Side-chain changes in a nanobody against a DUF1127 protein

The target was a DUF1127 domain-containing protein from Rhodobacterales.

Target sequence: MSISSTHNDTALGDLKHKFASAFQTIAESWNTYRRKRQAYTTTFAELAGLSARDLADLGFSRGDIRRVAREAAEMV

Starting nanobody, numbered sequentially along the chain: EVQLVESGGGTVQPGGSLRLSCEVSGTTDPILTMGWDRQAPGKQRELVATIIGDDVTDYADSVKGRFAISRDKDKNTVYLEMNNLKPEDTAVYYCDVELLDPNLGRLSESWGQGTQVTVSS

Here is the predicted structure of the unmutated complex.
């Protein structure tokens, strides 16, 4: 990213930087939320769609589904 | 501090129905899931039902077709409609939630104090 300081308007540049930084922080928090929510939701739905036998083949019971979904969300 | 308050428990005869409610307060963090667990005397805690969002659900095999979980998206409240109750359903029922702190990316799980459901002939 190219930074250009071709003007004598440091106060305006500082204000733009503050707004961009705050917006980036909000966007990063939203991206983190979306990523983890997606991992949790996807993992939960995939496991919830399995039969008890299929879950047991993976080493799980239905009581494990939330824990596994939580672990998936924590890894992303 | 997040608080979960269960209500609607009680004693019913076999074949009866109950509706449990759980209201979540004390947090502004988004709620990923809401659900119900139960624990009968001398047994391990058992998942009963979970809801993600408004429509993705999972049920224990022992309650599928008899219990229905639903959520009021406007009130942070989850419900469990329990129909055709059996003595095996006797337990303390706990509301649970999974929260996500969007700023820290941290997940946390909370439970209520429980409500007793007794099915006796």
């Amino acid at each position: 990213m190219s930074i250009s300081s071709t003007h004598n308007d440091t106060a305006l540049g500082d204000l733009k930087h503050k707004f961009a930084s705050a917006f980036q922080t909000i966007a990063e928090s939203w991206n983190t939320y979306r990523r983890k929510r997606q991992a949790y939701t996807t993992t939960f739905a995939e496991l919830a769609g399995l039969s008890a036998r299929d879950l047991a083949d993976l080493g799980f019971s239905r009581g494990d589904i939330r824990r596994v979904a939580r672990e998936a969300a924590e890894m992303v | 501090e997040v608080q979960l308050v269960e209500s609607g428990g009680g004693t019913v005869q076999p074949g009866g129905s109950l509706r449990l409610s759980c209201e979540v307060s004390g947090t502004t963090d988004p709620i990923l899931t809401m659900g119900w667990d139960r624990q009968a005397p001398g047994k391990q805690r058992e998942l009963v039902a979970t809801i993600i969002g408004d429509d993705v659900t999972d049920y224990a095999d022992s309650v599928k077709g008899r219990f229905a979980i639903s959520r009021d998206k406007d009130k942070n409240t989850v419900y469990l409609e329990m129909n055709n109750l059996k003595p095996e359903d006797t337990a303390v029922y706990y509301c649970d939630v999974e929260l996500l702190d969007p700023n820290l990316g941290r997940l946390s799980e909370s439970w209520g104090q429980g409500t007793q459901v007794t099915v006796s002939s």

All structures and effects described here were predicted by computer and have not been checked by experiment.

The first variant carried p.Leu32Thr in CDR1, where the leucine had packed against target Arg37 and Tyr40. The predicted effect was negative, and the starting design remained the reference. No reliable binding pose emerged; the short, polar threonine probably covered this surface less well.

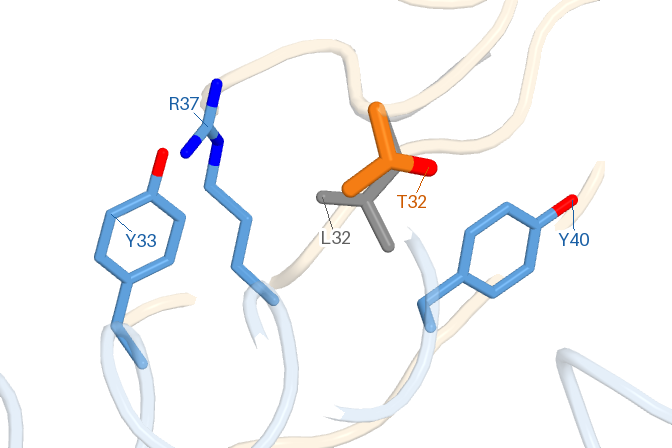
Mutation p.Leu32Thr near Tyr33, Arg37 and Tyr40, with the old side chain gray, the new one orange and target residues blue. Throughout, dashed lines are the polar contacts of just the one model drawn; only those that persist from model to model count as bonds in the text.

In CDR3, p.Leu107Arg replaced a leucine lying against target Tyr40, Arg70 and Ala73. It was predicted to destabilize the complex and was dropped. The pose was uncertain, but a positive charge beside target Arg70 is a plausible liability, as is the loss of nonpolar packing.

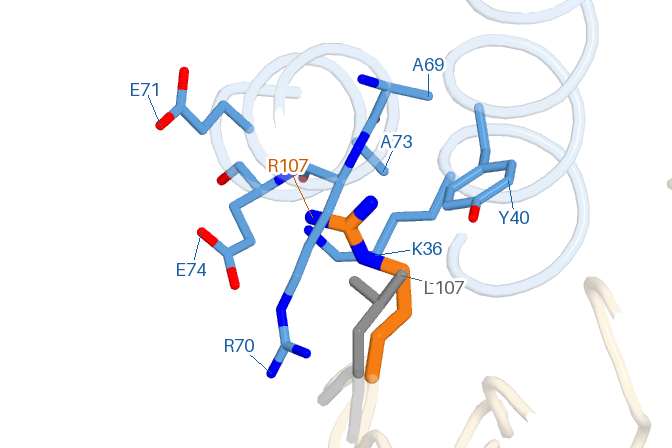
Mutation p.Leu107Arg, overlaid on the reference pose, near target Tyr40, Arg70 and Ala73.

The same two leucines, which both touched target Tyr40, were shortened together by p.Leu32Val and p.Leu107Ala. Predicted affinity fell, and no dependable pose was found. Nonpolar character alone was apparently insufficient, although the loss could not be assigned to either mutation.

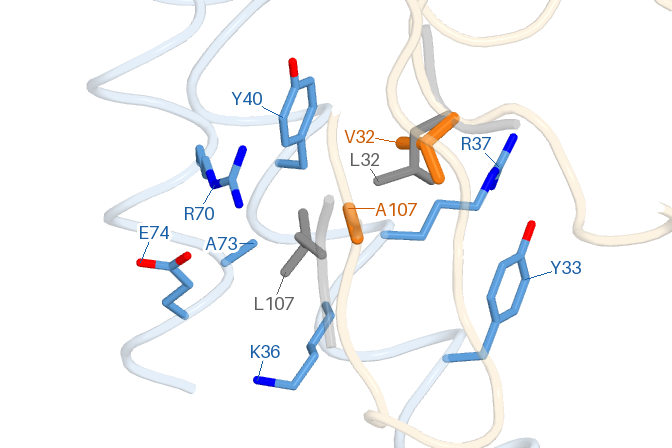
Mutations p.Leu32Val and p.Leu107Ala, overlaid on the reference pose, near target Arg37, Tyr40, Arg70 and Ala73.

The CDR2 mutation p.Tyr59Gln removed a ring that only grazed target Arg62. The predicted effect was neutral, and the reference stood. Glutamine made no lasting contact with the target, suggesting that this position contributed little.

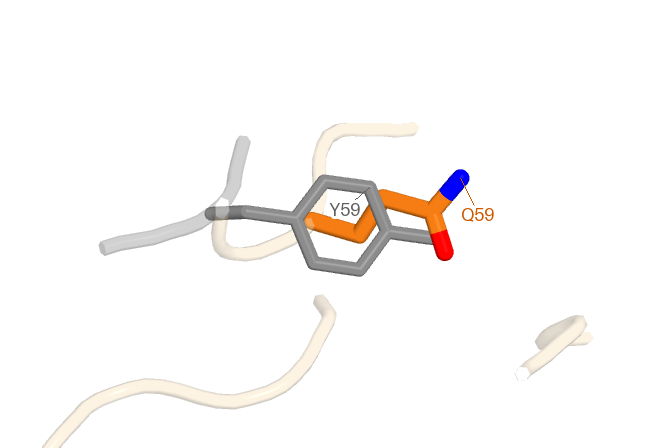
Mutation p.Tyr59Gln, with no target residue close enough to be drawn.

With p.Pro102Gln, CDR3 gave up a proline resting on target Tyr33. Predicted affinity was essentially unchanged, and the mutation was not kept. Glutamine merely brushed target Ser29. Binder Glu98 gained a hydrogen bond to target Tyr40 and packing on Arg66, while binder Leu107 lost contact with Tyr40, so gains and losses may have balanced.

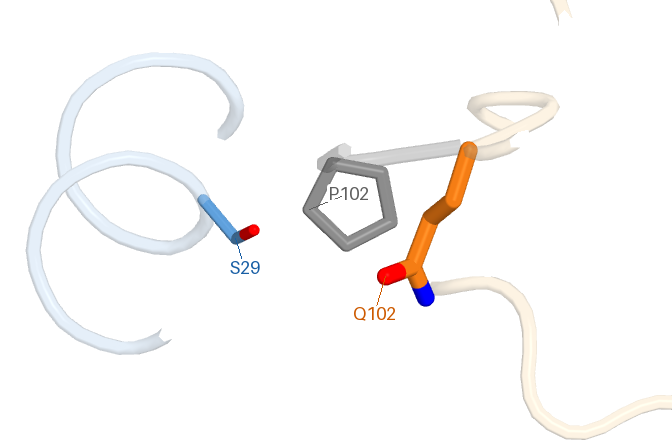
Mutation p.Pro102Gln near target Ser29, with the reference overlaid on the new pose.

Another variant combined p.Glu98Ile and p.Leu100Asp in CDR3. The glutamate had packed on target Tyr40 and formed a salt bridge with Arg70, while the leucine had lain against Tyr33 and Lys36. The pair was predicted to destabilize the complex and was discarded. No trustworthy pose resulted. Removing the salt bridge or putting a charge in place of nonpolar packing could each have been responsible.

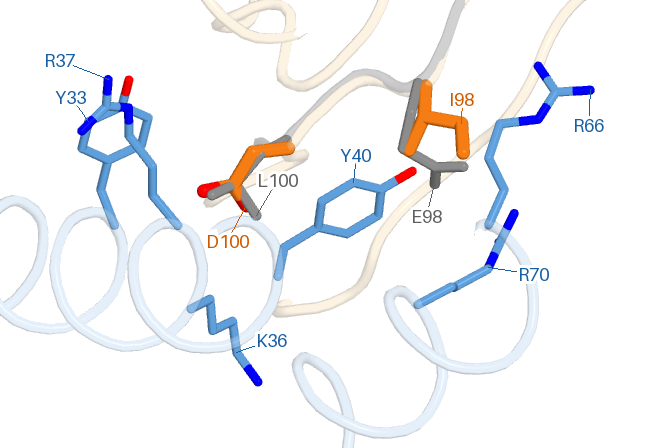
Mutations p.Glu98Ile and p.Leu100Asp, overlaid on the reference pose, near target Tyr33, Lys36, Tyr40 and Arg70.

The mutation p.Leu32Phe placed a ring where the CDR1 leucine met target Arg37 and Tyr40. Predicted affinity held level, so leucine stayed. Phenylalanine also reached target Tyr33 and Lys36, but the pose shifted. Among other changes, the backbone of binder Leu107 gained a hydrogen bond to target Glu74, and binder Asp58 lost its salt bridge with target Arg62. The site seemed to accept a large hydrophobic residue without rewarding extra bulk.

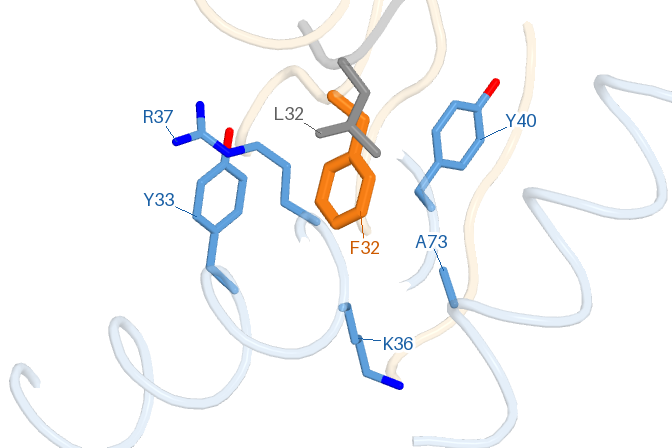
Mutation p.Leu32Phe near target Tyr33, Lys36, Arg37 and Tyr40.

In CDR3, p.Gly105Gln was paired with p.Ser108Thr. The glycine had been in marginal contact with target Thr32 and Lys36, and the serine had no persistent partner. The predicted effect was negligible, and neither was retained. Glutamine packed on both target residues, while the new threonine stayed clear of the interface. Added contact evidently did not guarantee a gain.

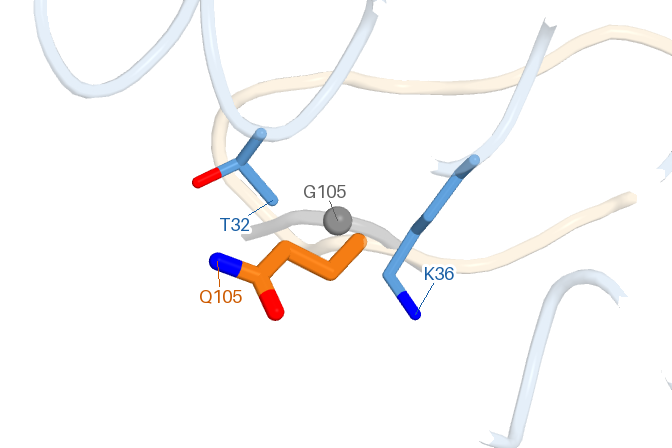
Mutation p.Gly105Gln near target Thr32 and Lys36.

The same glycine, at the fringe of target Thr32 and Lys36, was then changed by p.Gly105His alone. This was predicted to stabilize the complex, and the variant became the reference. Histidine packed against target Ser29, Thr32, Tyr33 and Lys36 and formed hydrogen bonds to the side chain and backbone of Ser29. Elsewhere, the backbone of binder Val97 gained a hydrogen bond to target Arg66. The flat, polar ring probably fitted this stretch of helix better than the flexible glutamine, which had not bonded to Ser29.

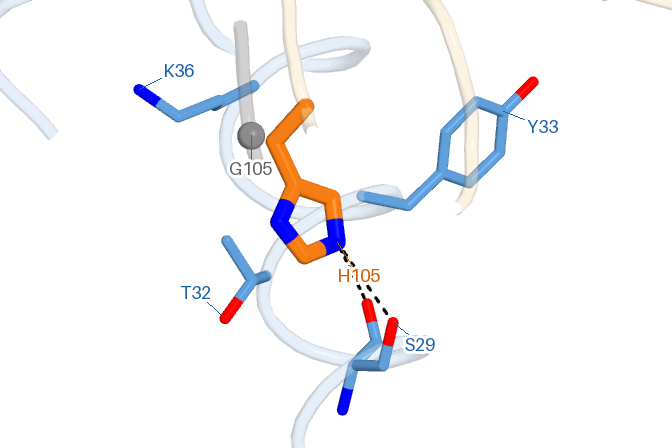
Mutation p.Gly105His near target Ser29, Thr32, Tyr33 and Lys36.

On this background, p.Asp96Asn and p.Leu100Thr altered CDR3 together. The aspartate had formed a salt bridge with target Arg66, and the leucine had packed on Tyr33, Lys36 and Arg37. Predicted affinity fell sharply, and the reference was kept. The variant had no credible pose. It had given up both a complementary charge and a hydrophobic contact, and their costs could not be separated.

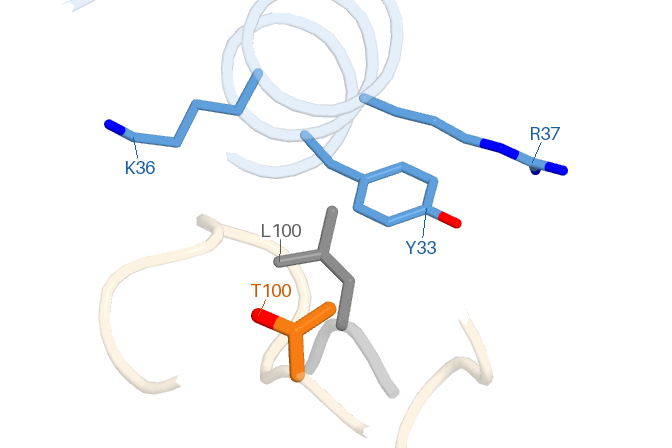
Mutation p.Leu100Thr near target Tyr33, Lys36 and Arg37.

The CDR3 mutation p.Asn103Arg replaced a residue that by now only skimmed target Ser29. It left predicted stability about the same and was not adopted. Arginine made similarly faint contact, as might be expected at the edge of an interface.

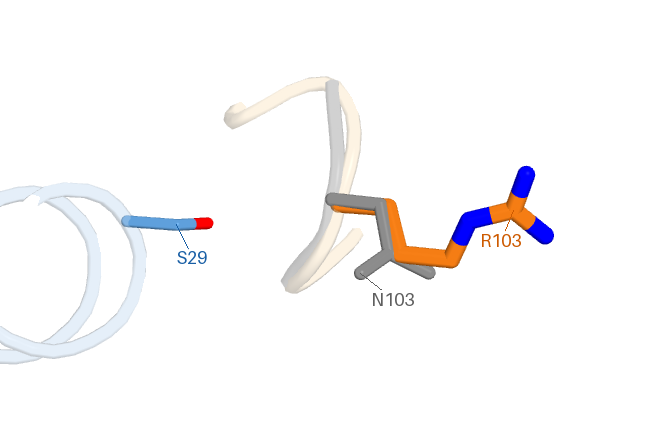
Mutation p.Asn103Arg near target Ser29.

With p.Leu107Gln, an uncharged polar side chain replaced the CDR3 leucine, then packed against target Tyr40, Arg70 and Glu74. The predicted effect was strongly negative, and leucine remained. No convincing pose was obtained. Since both glutamine and arginine had fared poorly, hydrophobic packing seemed a better explanation of this position's needs than charge repulsion alone.

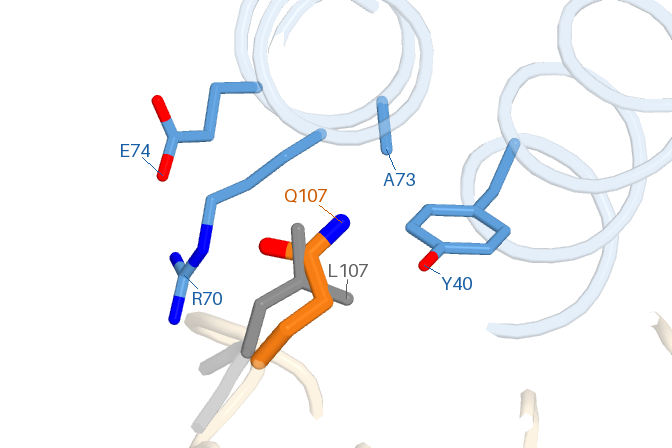
Mutation p.Leu107Gln, overlaid on the reference pose, near target Tyr40, Arg70, Ala73 and Glu74.

In CDR1, p.Pro30Asp exchanged a proline that had packed on target Tyr33. Predicted affinity rose, and the mutation joined His105 in the reference. Aspartate kept the packing and added a hydrogen bond to Tyr33 and a salt bridge with target Arg37. These probably outweighed the losses elsewhere: hydrogen bonds from binder Thr33 and Val97 to target Arg66, and the packing of binder Leu107 on target Tyr40.

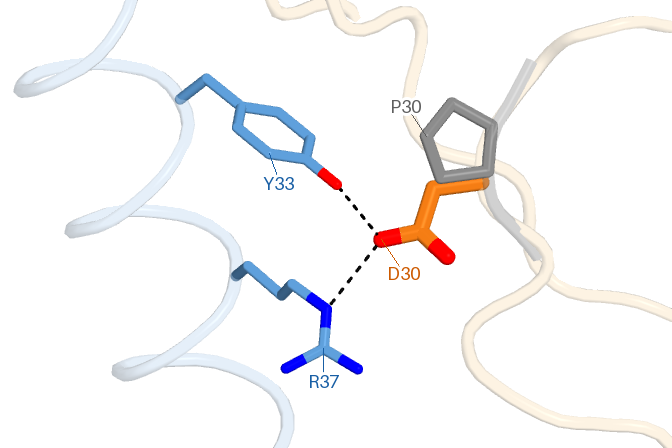
Mutation p.Pro30Asp near target Tyr33 and Arg37.

The CDR3 proline that rested on target Tyr33 was revisited with p.Pro102Arg. The variant was predicted to destabilize the complex and was set aside. Arginine packed on Tyr33 and hydrogen-bonded to it, but binder Leu100 lost contact with target Lys36. Because glutamine had been tolerated earlier, the cause may have been arginine's bulk or its charge on a basic face of the target, rather than the loss of proline.

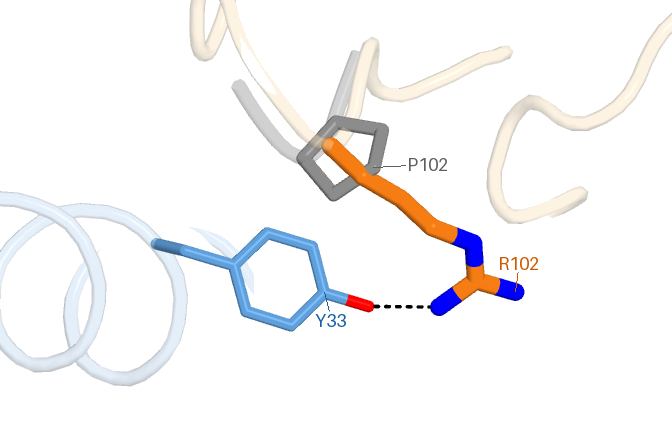
Mutation p.Pro102Arg near target Tyr33.

In CDR2, p.Ile52Leu was combined with p.Asp58Asn. The isoleucine had packed on target Tyr40, Thr41 and Phe44; the aspartate had touched Phe44, Ala48 and Arg62, forming a salt bridge with the arginine. The predicted effect was positive, and both mutations entered the reference. Leucine kept Thr41 and Phe44, while asparagine packed on Arg62 and hydrogen-bonded to its side chain and backbone. Binder Thr33 also gained hydrogen bonds to target Tyr40 and Arg66. This network may have more than repaid the lost salt bridge, though neither mutation was tried alone.

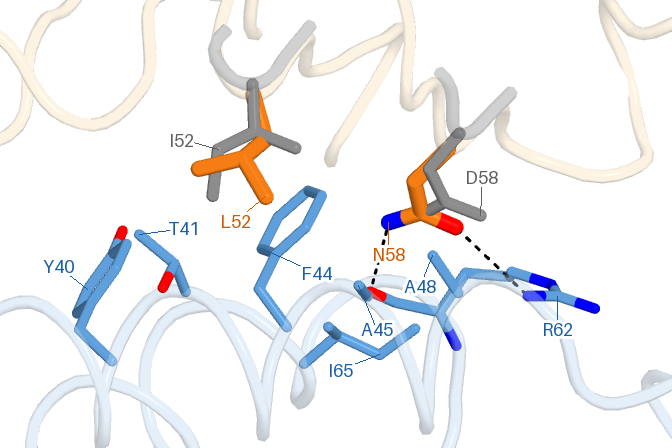
Mutations p.Ile52Leu and p.Asp58Asn near target Tyr40, Thr41, Phe44 and Arg62.

The CDR1 mutation p.Gly35Phe added a ring where glycine had scarcely reached target Arg66. Predicted affinity fell, and glycine was retained. Phenylalanine packed on Arg66, but binder Thr33 lost its side-chain and backbone hydrogen bonds to that residue, suggesting that the ring had crowded out more useful interactions.

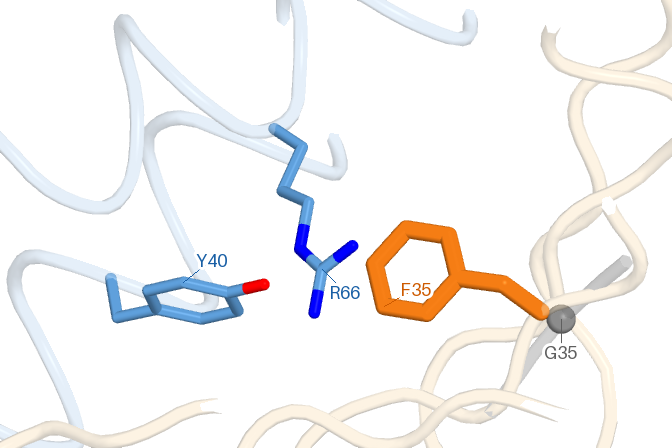
Mutation p.Gly35Phe near target Tyr40 and Arg66.

The best design overall carried p.Pro30Asp, p.Ile52Leu, p.Asp58Asn and p.Gly105His. Its interface was modelled with confidence, and its predicted affinity was far above that of the starting nanobody.

Final sequence: EVQLVESGGGTVQPGGSLRLSCEVSGTTDDILTMGWDRQAPGKQRELVATILGDDVTNYADSVKGRFAISRDKDKNTVYLEMNNLKPEDTAVYYCDVELLDPNLHRLSESWGQGTQVTVSS

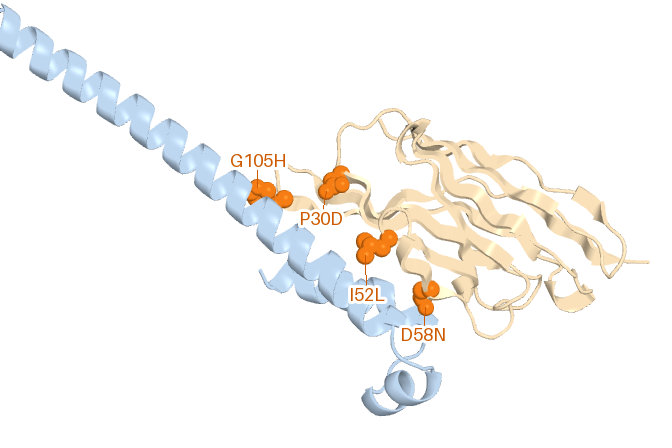
The final complex, with the target pale blue, the binder pale orange and side chains that differ from the start shown as orange spheres.

Overall, the predictions favored hydrophobic side chains against the target's helices: binder Leu32 on target Tyr40, Leu52 on Thr41 and Phe44, Leu100 on Tyr33 and Arg37, and Leu107 on Arg70 and Ala73. They also favored acidic partners for target arginines, with binder Asp30 facing Arg37, Asp96 facing Arg66, and Glu98 and Glu109 facing Arg70. Neutral hydrogen bonding suited binder His105 at target Ser29, Asn58 at Arg62, and Thr33 at Tyr40 and Arg66. The evidence for binder positions 52, 58, 96, 98 and 100 came only from paired mutations, and positions 33 and 109 were never varied.

The predictions argued against a small polar residue at binder position 32, polar residues at 107, arginine at 102 and a bulky ring at 35. They favored new contacts that supplied a matching charge or hydrogen bond, as at 30 and 105, over added packing alone.